Substitutions in a minibinder against an actinomycete sigma-70 factor

The starting design is a 69-residue minibinder that lays its second helix across its target, an RNA polymerase sigma-70 factor from Actinomycetes, possibly a single domain of it. All structures and binding outcomes here come from computation, not measurement.

Target sequence: MLRDVLGFHATEVAGMLGTSVDSVKSALKRARAGLRQAAYEAPAAGSPEEDALVAKFVRAWESADVDGLVALLTDDVFVSMPPMPFEYRGRDVVARFCACLFQAGRRFDLVPARANGQPAFGAYLRDPSGVRHGTGLYVLTLTADRIAAMTRFDDSVLPAFGLPPSLPATSSSGP

Starting binder sequence: GVRFDVDDYDFEDPAYREIMRPLLERANRRLEELVASGEFSEEEARQIARDRVAIEAWDALREFRRAAQ

This is the structural model for those sequences.
Amino acid sequence: MLRDVLGFHATEVAGMLGTSVDSVKSALKRARAGLRQAAYEAPAAGSPEEDALVAKFVRAWESADVDGLVALLTDDVFVSMPPMPFEYRGRDVVARFCACLFQAGRRFDLVPARANGQPAFGAYLRDPSGVRHGTGLYVLTLTADRIAAMTRFDDSVLPAFGLPPSLPATSSSGP
Amino acid sequence: GVRFDVDDYDFEDPAYREIMRPLLERANRRLEELVASGEFSEEEARQIARDRVAIEAWDALREFRRAAQ
């Protein structure tokens, strides 16, 4: 359909690639179905338990601390990146990918949001100018005190979650 | 090691397939170089190349949308 209509703007094409809240919800249902065990003993939204786990995740990710991140993952953690067909299962596999990402020099700031009732974050890639460009939305699926899944959506979904396309260079002064 | 072929992936959108094609071609060159180095098993080399192309895909999709504005 989309390829058969020459009059579409690229913005409309990008919107059709999965920027709707419904597309995010469907992908999170798939990620949940990919778990090997019941993963929905999640801490209550906004609870001290959720807040503690989320704070540890944010610190590890923002400081490129692979060991700190690995300590938060279940053994059978599942990472997916819709609409891209890349999936990662298992703590060691996810650790390797994160190490590769950070060794490529990528550094991120995370801005909290909520998606499908789950903790979510706009991920903003730092560039040499100090401006931080939105690259995606991470959504965590928690169980107990661990991360059972992470689903990464591209930056096209950010407006639907009230997140800006970029952050100014001066807002990175905090931990 | 099994090479990366764009036809082995089930893309929901044909446009994404064409974005990924040159990235997968680059991943195959990287795979060949890693194997030729003798430092990695074929499976390790494939995993390294796969991780790199996944990261590059993040940038490629973002660049596609920027160019379309």
């Amino acid at each position: 359909m989309l390829r058969d209509v020459l009059g579409f703007h690229a913005t409309e094409v990008a919107g059709m690639l999965g920027t709707s809240v419904d597309s995010v919800k469907s992908a999170l249902k798939r990620a949940r179905a990919g778990l090997r065990q019941a993963a929905y003993e999640a801490p209550a939204a906004g609870s001290p338990e959720e807040d503690a786990l989320v704070a540890k995740f944010v610190r590890a990710w923002e400081s490129a601390d692979v060991d700190g991140l690995v300590a938060l993952l279940t053994d059978d953690v599942f990472v997916s990146m819709p609409p891209m067909p890349f999936e990662y299962r298992g703590r060691d596999v996810v650790a390797r990918f994160c190490a590769c990402l950070f060794q490529a020099g990528r550094r991120f700031d995370l801005v909290p949001a909520r998606a499908n009732g789950q903790p979510a974050f706009g991920a903003y890639l730092r560039d040499p100018s100090g401006v931080r460009h939105g690259t995606g939305l991470y959504v965590l699926t928690l169980t107990a005190d661990r991360i059972a899944a992470m689903t990464r959506f591209d930056d096209s979904v950010l407006p639907a979650f009230g997140l800006p396309p970029s952050l100014p260079a001066t807002s990175s002064s905090g931990p | 090691g099994v090479r990366f072929d764009v036809d082995d992936y089930d893309f929901e959108d044909p446009a994404y397939r064409e974005i990924m094609r040159p990235l997968l071609e680059r991943a195959n060159r990287r795979l060949e170089e890693l194997v030729a180095s003798g430092e990695f098993s074929e499976e390790e080399a494939r995993q390294i190349a796969r991780d790199r192309v996944a990261i590059e895909a993040w940038d490629a999709l973002r660049e596609f949308r920027r160019a379309a504005q």

In the middle of that helix, binder Ile55 and Trp58 meet a hydrophobic patch formed by target Met81, Phe97, Cys100 and Leu101. Charged contacts flank them, with binder Asp51, Asp59 and Arg65 pairing with target Arg96, Arg106 and Asp154, respectively. Alongside, a target loop presents Pro85 to binder Tyr9 and Phe11, and Phe86 to binder Met20, Arg50, Val53 and Ala54.

Each candidate is built on the baseline, meaning the best design so far, and is compared with it.

1. Phe11Tyr+Asp51Asn, compared with the baseline, is predicted to reduce affinity sharply. In the baseline, binder Phe11 lies against target Pro85, while Asp51 hydrogen-bonds to target Tyr88, pairs with Arg96 and touches Phe97 and Cys100. The candidate adds a hydroxyl at one site and removes a charge at the other. It yields no reliable pose, and this result alone cannot say which substitution is responsible.

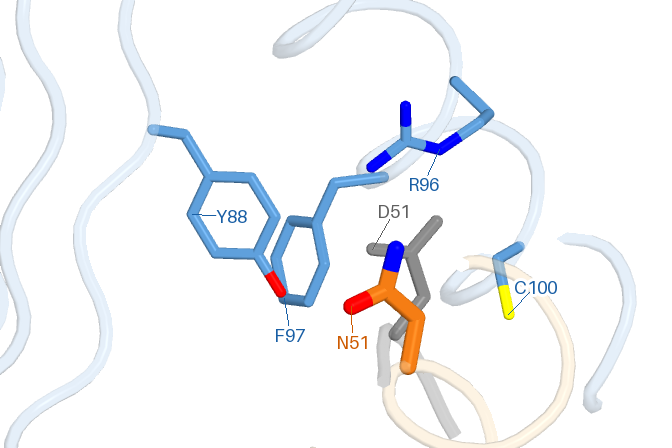
Asp51Asn laid onto the baseline pose near target Tyr88, Arg96, Phe97 and Cys100, with the old side chain gray, the new one orange and target residues blue. Each close-up shows one of several predicted models, with close polar atoms joined by dashes; a bond that most other predictions lack is treated as absent in the text.

2. For Tyr9His+Ile55Leu, the prediction is a setback. Tyr9, in a binder loop, rests on target Pro85, and Ile55 fits against target Phe97, Cys100, Leu101 and Arg106. Histidine offers a smaller, more polar ring, and leucine branches at a different carbon. Either could loosen the packing, but the complex is too uncertain to show how.

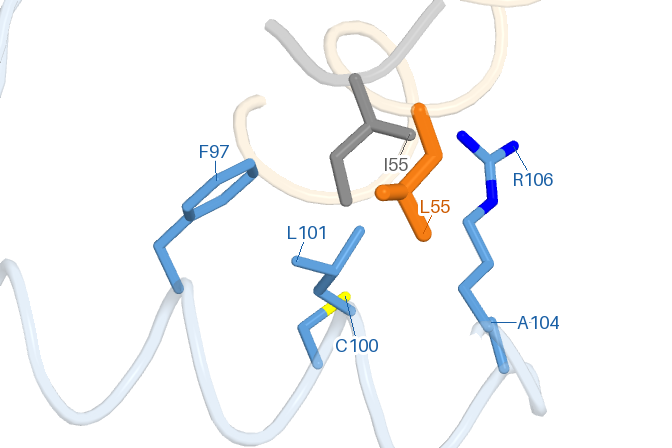
Ile55Leu beside target Phe97, Cys100, Leu101 and Arg106.

3. Introduced into the binder, Arg50Phe gives a computed affinity that is compromised. The arginine on helix 2 lies along target Phe86 and hydrogen-bonds to the backbone of Glu87, and phenylalanine keeps only the packing. The binder also shifts, losing the hydrogen bonds from its Gln47 to target Arg96 and from Asp51 to target Tyr88, as well as Val53's contact with Phe86. A rigid ring seems to sit poorly beside this polar strand edge.

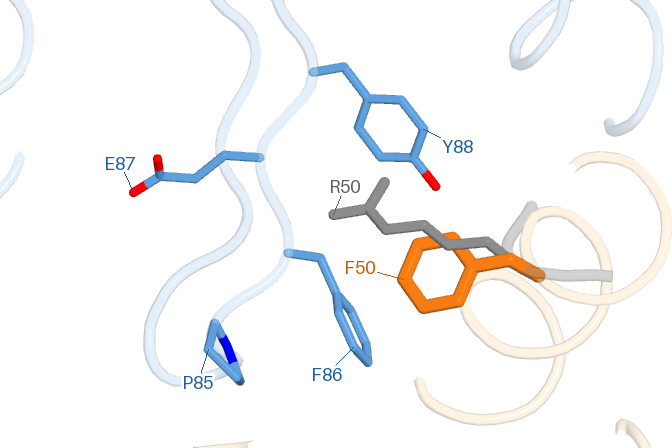
Arg50Phe beside target Pro85, Phe86, Glu87 and Tyr88.

4. Asp59Glu is predicted to preserve affinity, so the baseline stands. The longer acid on helix 2 gives up the salt bridge to target Arg106 and finds no lasting partner. As the pose moves, binder Ile55 also leaves Arg106, while binder Asp13 reaches target Met16. Either the bridge is worth little or the new contact makes up for it.

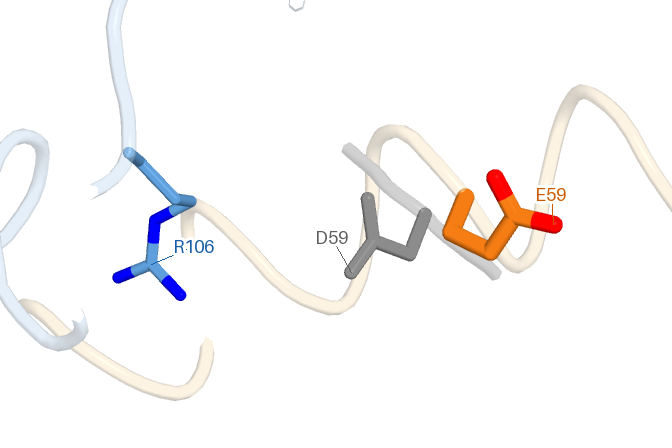
Asp59Glu beside target Arg106.

5. The computed result for Arg50Leu is a setback. Like phenylalanine, leucine stays on target Phe86 but cannot hydrogen-bond to the Glu87 backbone. The pose again shifts and binder Gln47 loses its hydrogen bond to target Arg96, although binder Ala57 now reaches Phe86. Since a smaller hydrophobe also fares poorly, ring bulk is probably not the whole explanation.

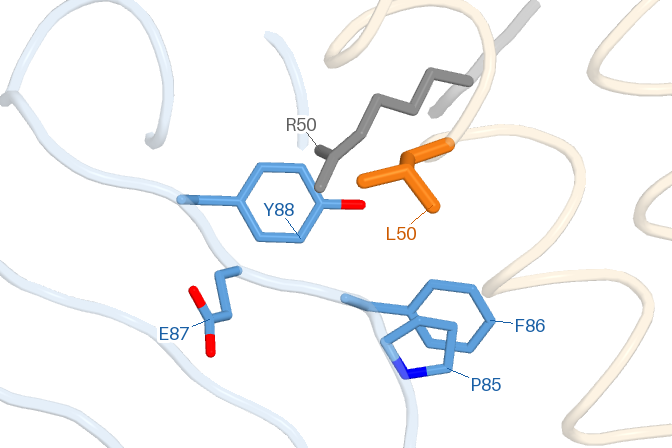
Arg50Leu beside target Pro85, Phe86, Glu87 and Tyr88.

6. With Gln47Glu+Arg50Glu, the modelled affinity is conserved, and the pair is not adopted. Binder Glu47 turns the hydrogen bond with target Arg96 into a salt bridge. Glu50 still lies on target Phe86 but makes no bond to the Glu87 backbone, and binder Ile55 slips off target Arg106. Arginine is therefore replaceable in this setting. The new salt bridge may offset a loss, or position 50 may simply prefer a polar tip.

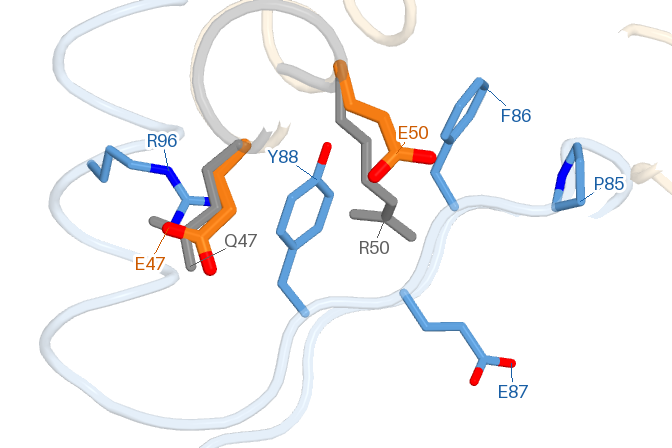
Gln47Glu+Arg50Glu beside target Phe86, Glu87, Tyr88 and Arg96.

7. Phe11His+Arg65Met is predicted to reduce affinity severely. Histidine puts a more polar ring where binder Phe11 covered target Pro85. Near the end of helix 2, methionine cannot form Arg65's salt bridge to target Asp154, next to Ser156. Both are plausible liabilities, and the candidate has no dependable pose to help tell them apart.

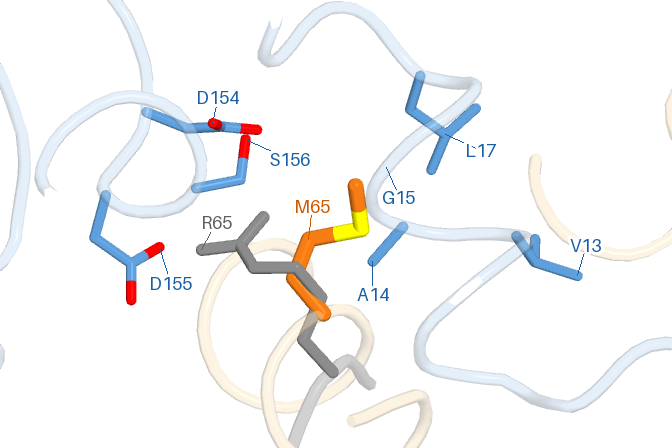
Arg65Met laid onto the baseline pose near target Asp154, Asp155 and Ser156.

8. Tyr16Glu comes out as a predicted setback. Tyr16, on binder helix 1, has no persistent contact with the target in this baseline, yet with glutamate the binder no longer docks convincingly. The contacts do not explain this. The ring might support the binder's own fold, or a charge might be unwelcome near the nonpolar target loop.

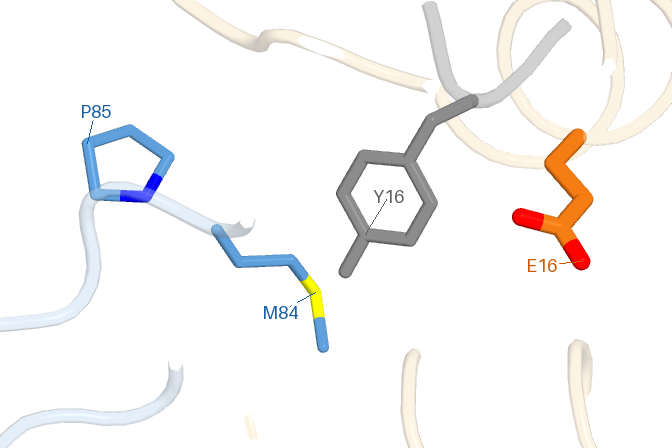
Tyr16Glu near target Met84 and Pro85.

9. Phe64Leu gives an expected affinity that is conserved, leaving the baseline in place. Phe64, late in helix 2, has no regular target partner, whereas leucine reaches target Val13 in a shifted pose. Binder Tyr16 and Leu61 pick up target Leu17, and binder Arg62 touches target Thr135, but Gln47 loses its hydrogen bond to target Arg96. These added contacts bring no evident net gain.

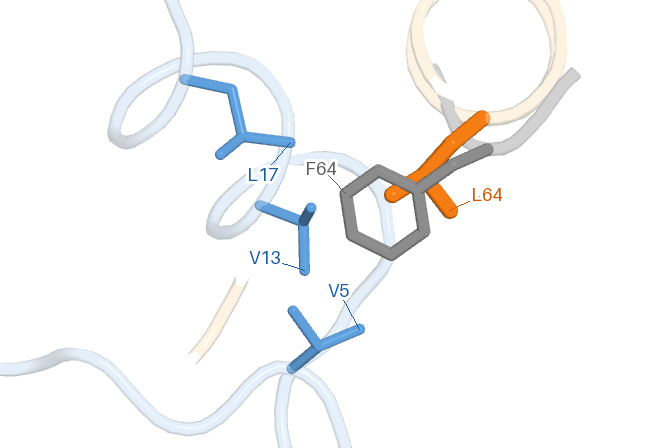
Phe64Leu beside target Val5, Val13 and Leu17.

10. Ile55Glu is predicted to reduce affinity greatly, and no credible pose remains. The isoleucine sits against target Phe97, Cys100 and Leu101, where a carboxylate would have to shed water with little in return. That is the likely cost, and nearby target Arg106 apparently cannot repay it.

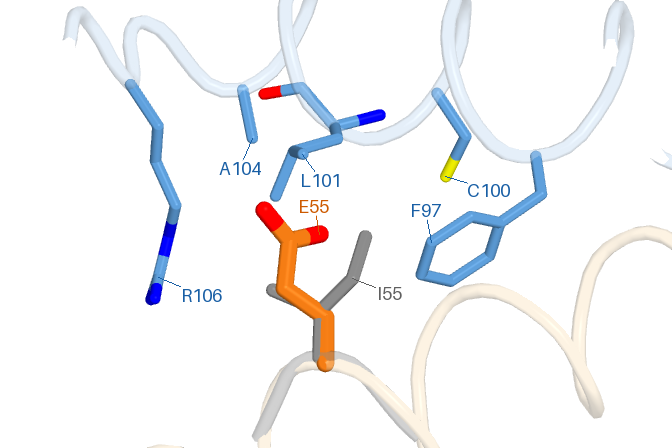
Ile55Glu laid onto the baseline pose near target Phe97, Cys100, Leu101 and Arg106.

11. For Asp51Asn+Leu61Tyr, the prediction is an improvement, and this becomes the baseline. Binder Asn51 loses the salt bridge to target Arg96 but keeps the Tyr88 hydrogen bond and the packing on Phe97 and Cys100. Further along helix 2, Tyr61 retains leucine's contact with target Asp154 and extends to Pro83. A neutral amide may be easier to bury, and a ring may cover the loop better, but their contributions cannot be separated. The result does cast suspicion on Phe11Tyr in candidate 1, which also carried Asn51.

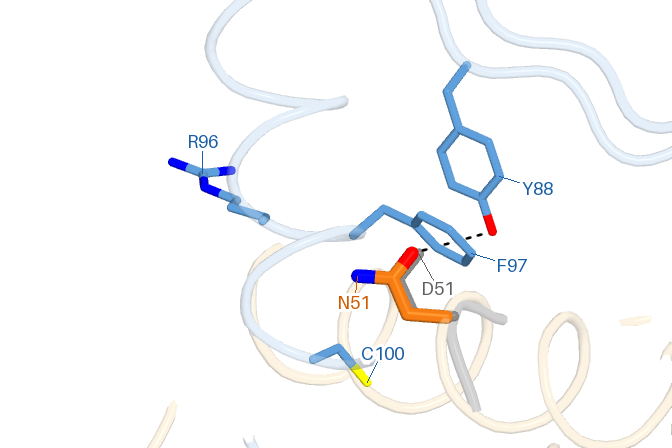
Asp51Asn beside target Tyr88, Arg96, Phe97 and Cys100.

12. Introduced into this baseline, Phe11Asn gives a predicted affinity that is badly compromised. The small amide loses the contact with target Pro85, and the binder shifts. Its Tyr61 leaves target Pro83 and Asp154, and its Ile55 leaves Arg106. Aromatic rings stack well on proline, and this one appears to help hold the whole binder in register.

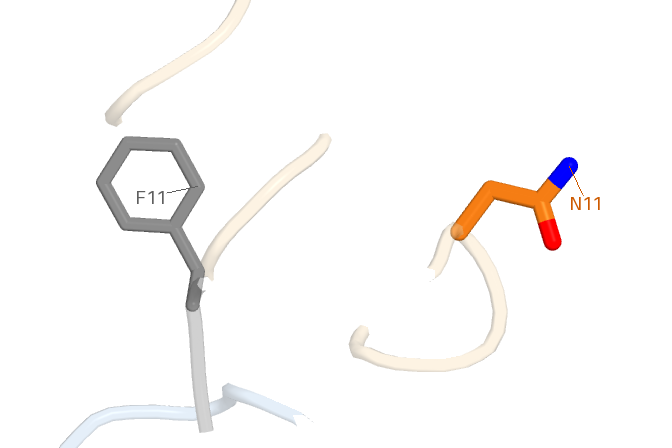
Phe11Asn, with the earlier binder laid onto the new pose and no target residue close enough to be drawn.

13. Tyr9Phe+Ile55Phe is predicted to reduce affinity. Binder Phe9 touches target Pro85 and Phe86, just as Tyr9 does in the current baseline. Phe55 stays on target Phe97, Cys100 and Leu101 but loses Arg106. The pose moves, breaking binder Asp59's salt bridge to Arg106 and binder Arg62's contact with target Asp155. This suggests crowding at position 55, though the missing hydroxyl at position 9 could also matter.

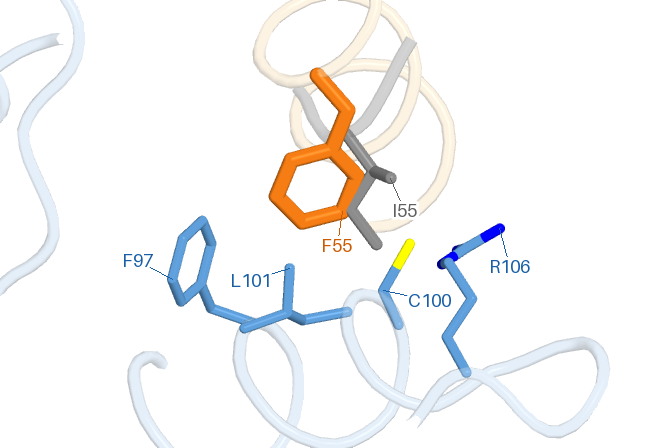
Ile55Phe beside target Phe97, Cys100, Leu101 and Arg106.

14. The modelled outcome of Ile55Val is a setback. One carbon shorter, valine keeps target Cys100 and Leu101 but no longer reaches Phe97 or Arg106. Binder Trp58 gains target Phe108, while binder Tyr16 loses the contact with target Met84 that it has in this baseline. Valine probably underfills the patch, so hydrophobic character alone is not enough.

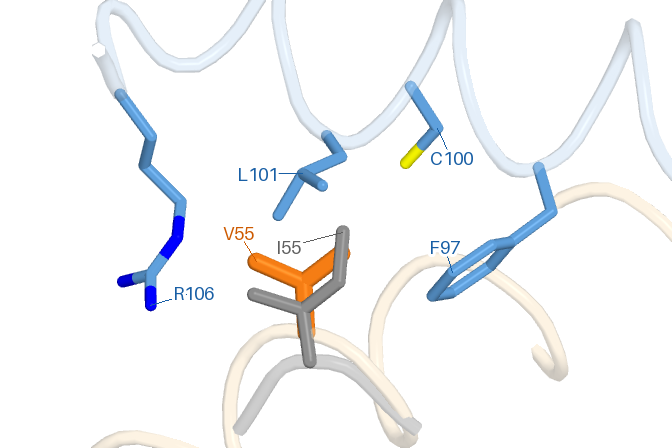
Ile55Val beside target Phe97, Cys100, Leu101 and Arg106.

15. With Tyr16Phe, the computed affinity is improved, and the substitution is carried forward. The ring on helix 1 still lies against target Met84. Elsewhere, binder Gln47 gains a hydrogen bond to the backbone of target Val93, while binder Ile55 loses Arg106 and Trp58 loses Met84. These exchanges do not clearly explain the gain. A wholly nonpolar ring may suit the methionine better, which would also fit the poor showing of glutamate here.

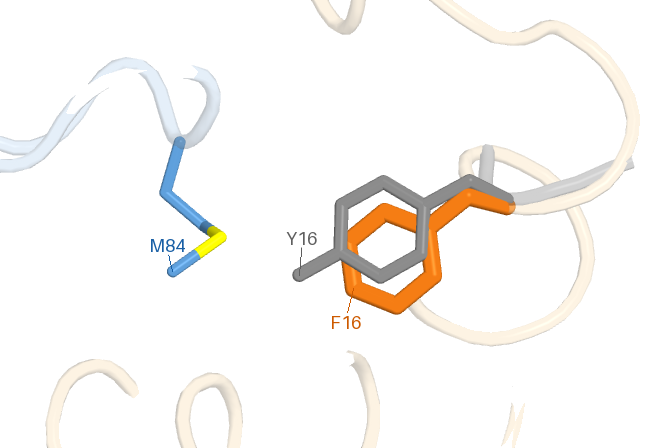
Tyr16Phe beside target Met84.

16. Ala54Val is predicted to enhance affinity and joins the baseline. Alanine, in the middle of helix 2, touches only target Phe86, whereas valine also reaches Met81 and Phe97. Binder Arg50 gains packing on target Tyr88, and binder Ala57 on Phe86. The added methyl groups seem to fill a hydrophobic gap between the target's loop and helix.

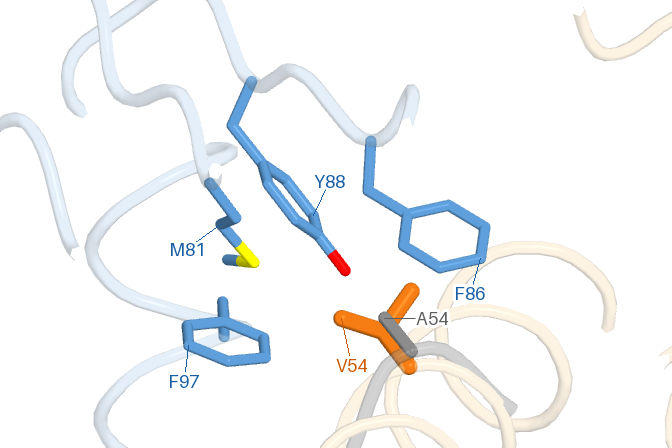
Ala54Val among target Met81, Phe86, Tyr88 and Phe97.

17. For Asp10Asn, the prediction is a neutral change, and it is not kept. This binder loop residue only grazes target Pro85, whether as acid or amide, so its charge appears to matter little.

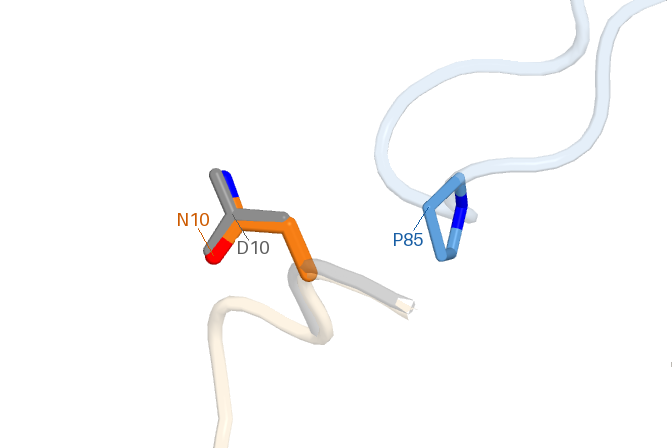
Asp10Asn near target Pro85.

The best design is candidate 16, which carries Tyr16Phe+Asp51Asn+Ala54Val+Leu61Tyr. It is predicted to bind far better than the starting design, and its interface is modelled with confidence.

Final binder sequence: GVRFDVDDYDFEDPAFREIMRPLLERANRRLEELVASGEFSEEEARQIARNRVVIEAWDAYREFRRAAQ

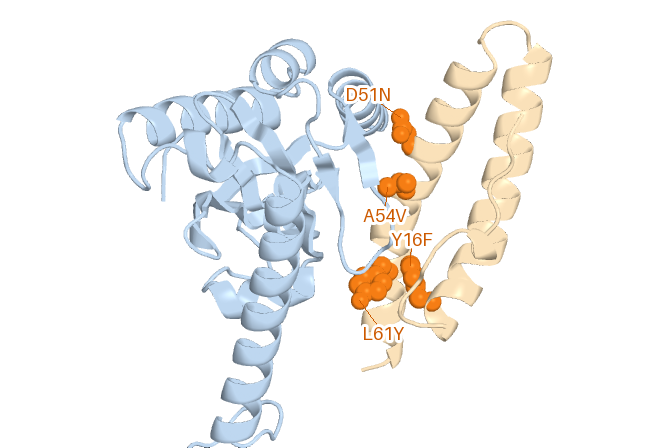
The whole final complex, with the target pale blue, the binder pale orange and the side chains that differ from the start as orange spheres.

What the predictions favor against this target is a closely fitted hydrophobic center. Binder Val54, Ile55 and Trp58 together cover target Met81, Phe86, Phe97, Cys100 and Leu101. Valine does better than alanine at 54, and isoleucine does better than valine or glutamate at 55. Leucine and phenylalanine at 55 also fare worse, though each was tested alongside a change at position 9. Trp58 was never varied, so its role rests on its contacts alone.

Along the target loop from Pro83 to Phe86, the predictions favor aromatic rings: binder Tyr9, Phe11, Phe16 and Tyr61, the last adopted together with Asn51. Phe11 looks especially sensitive, since every candidate that alters it is predicted to be far worse, although only asparagine was tested alone.

The rim calls for polar side chains. Binder Gln47, Arg50 and Asn51 hydrogen-bond to target Arg96, the Glu87 backbone and Tyr88, respectively. Binder Asp59 pairs with target Arg106, and binder Arg62 and Arg65 meet the acidic patch at target Asp154 and Asp155. Not every salt bridge appears necessary, as those from positions 51 and 59 can each be lost in a candidate without a net predicted cost. The changes to avoid are an acid at 16 or 55, a smaller side chain at 55, a polar replacement at 11, and a purely hydrophobic residue at 50.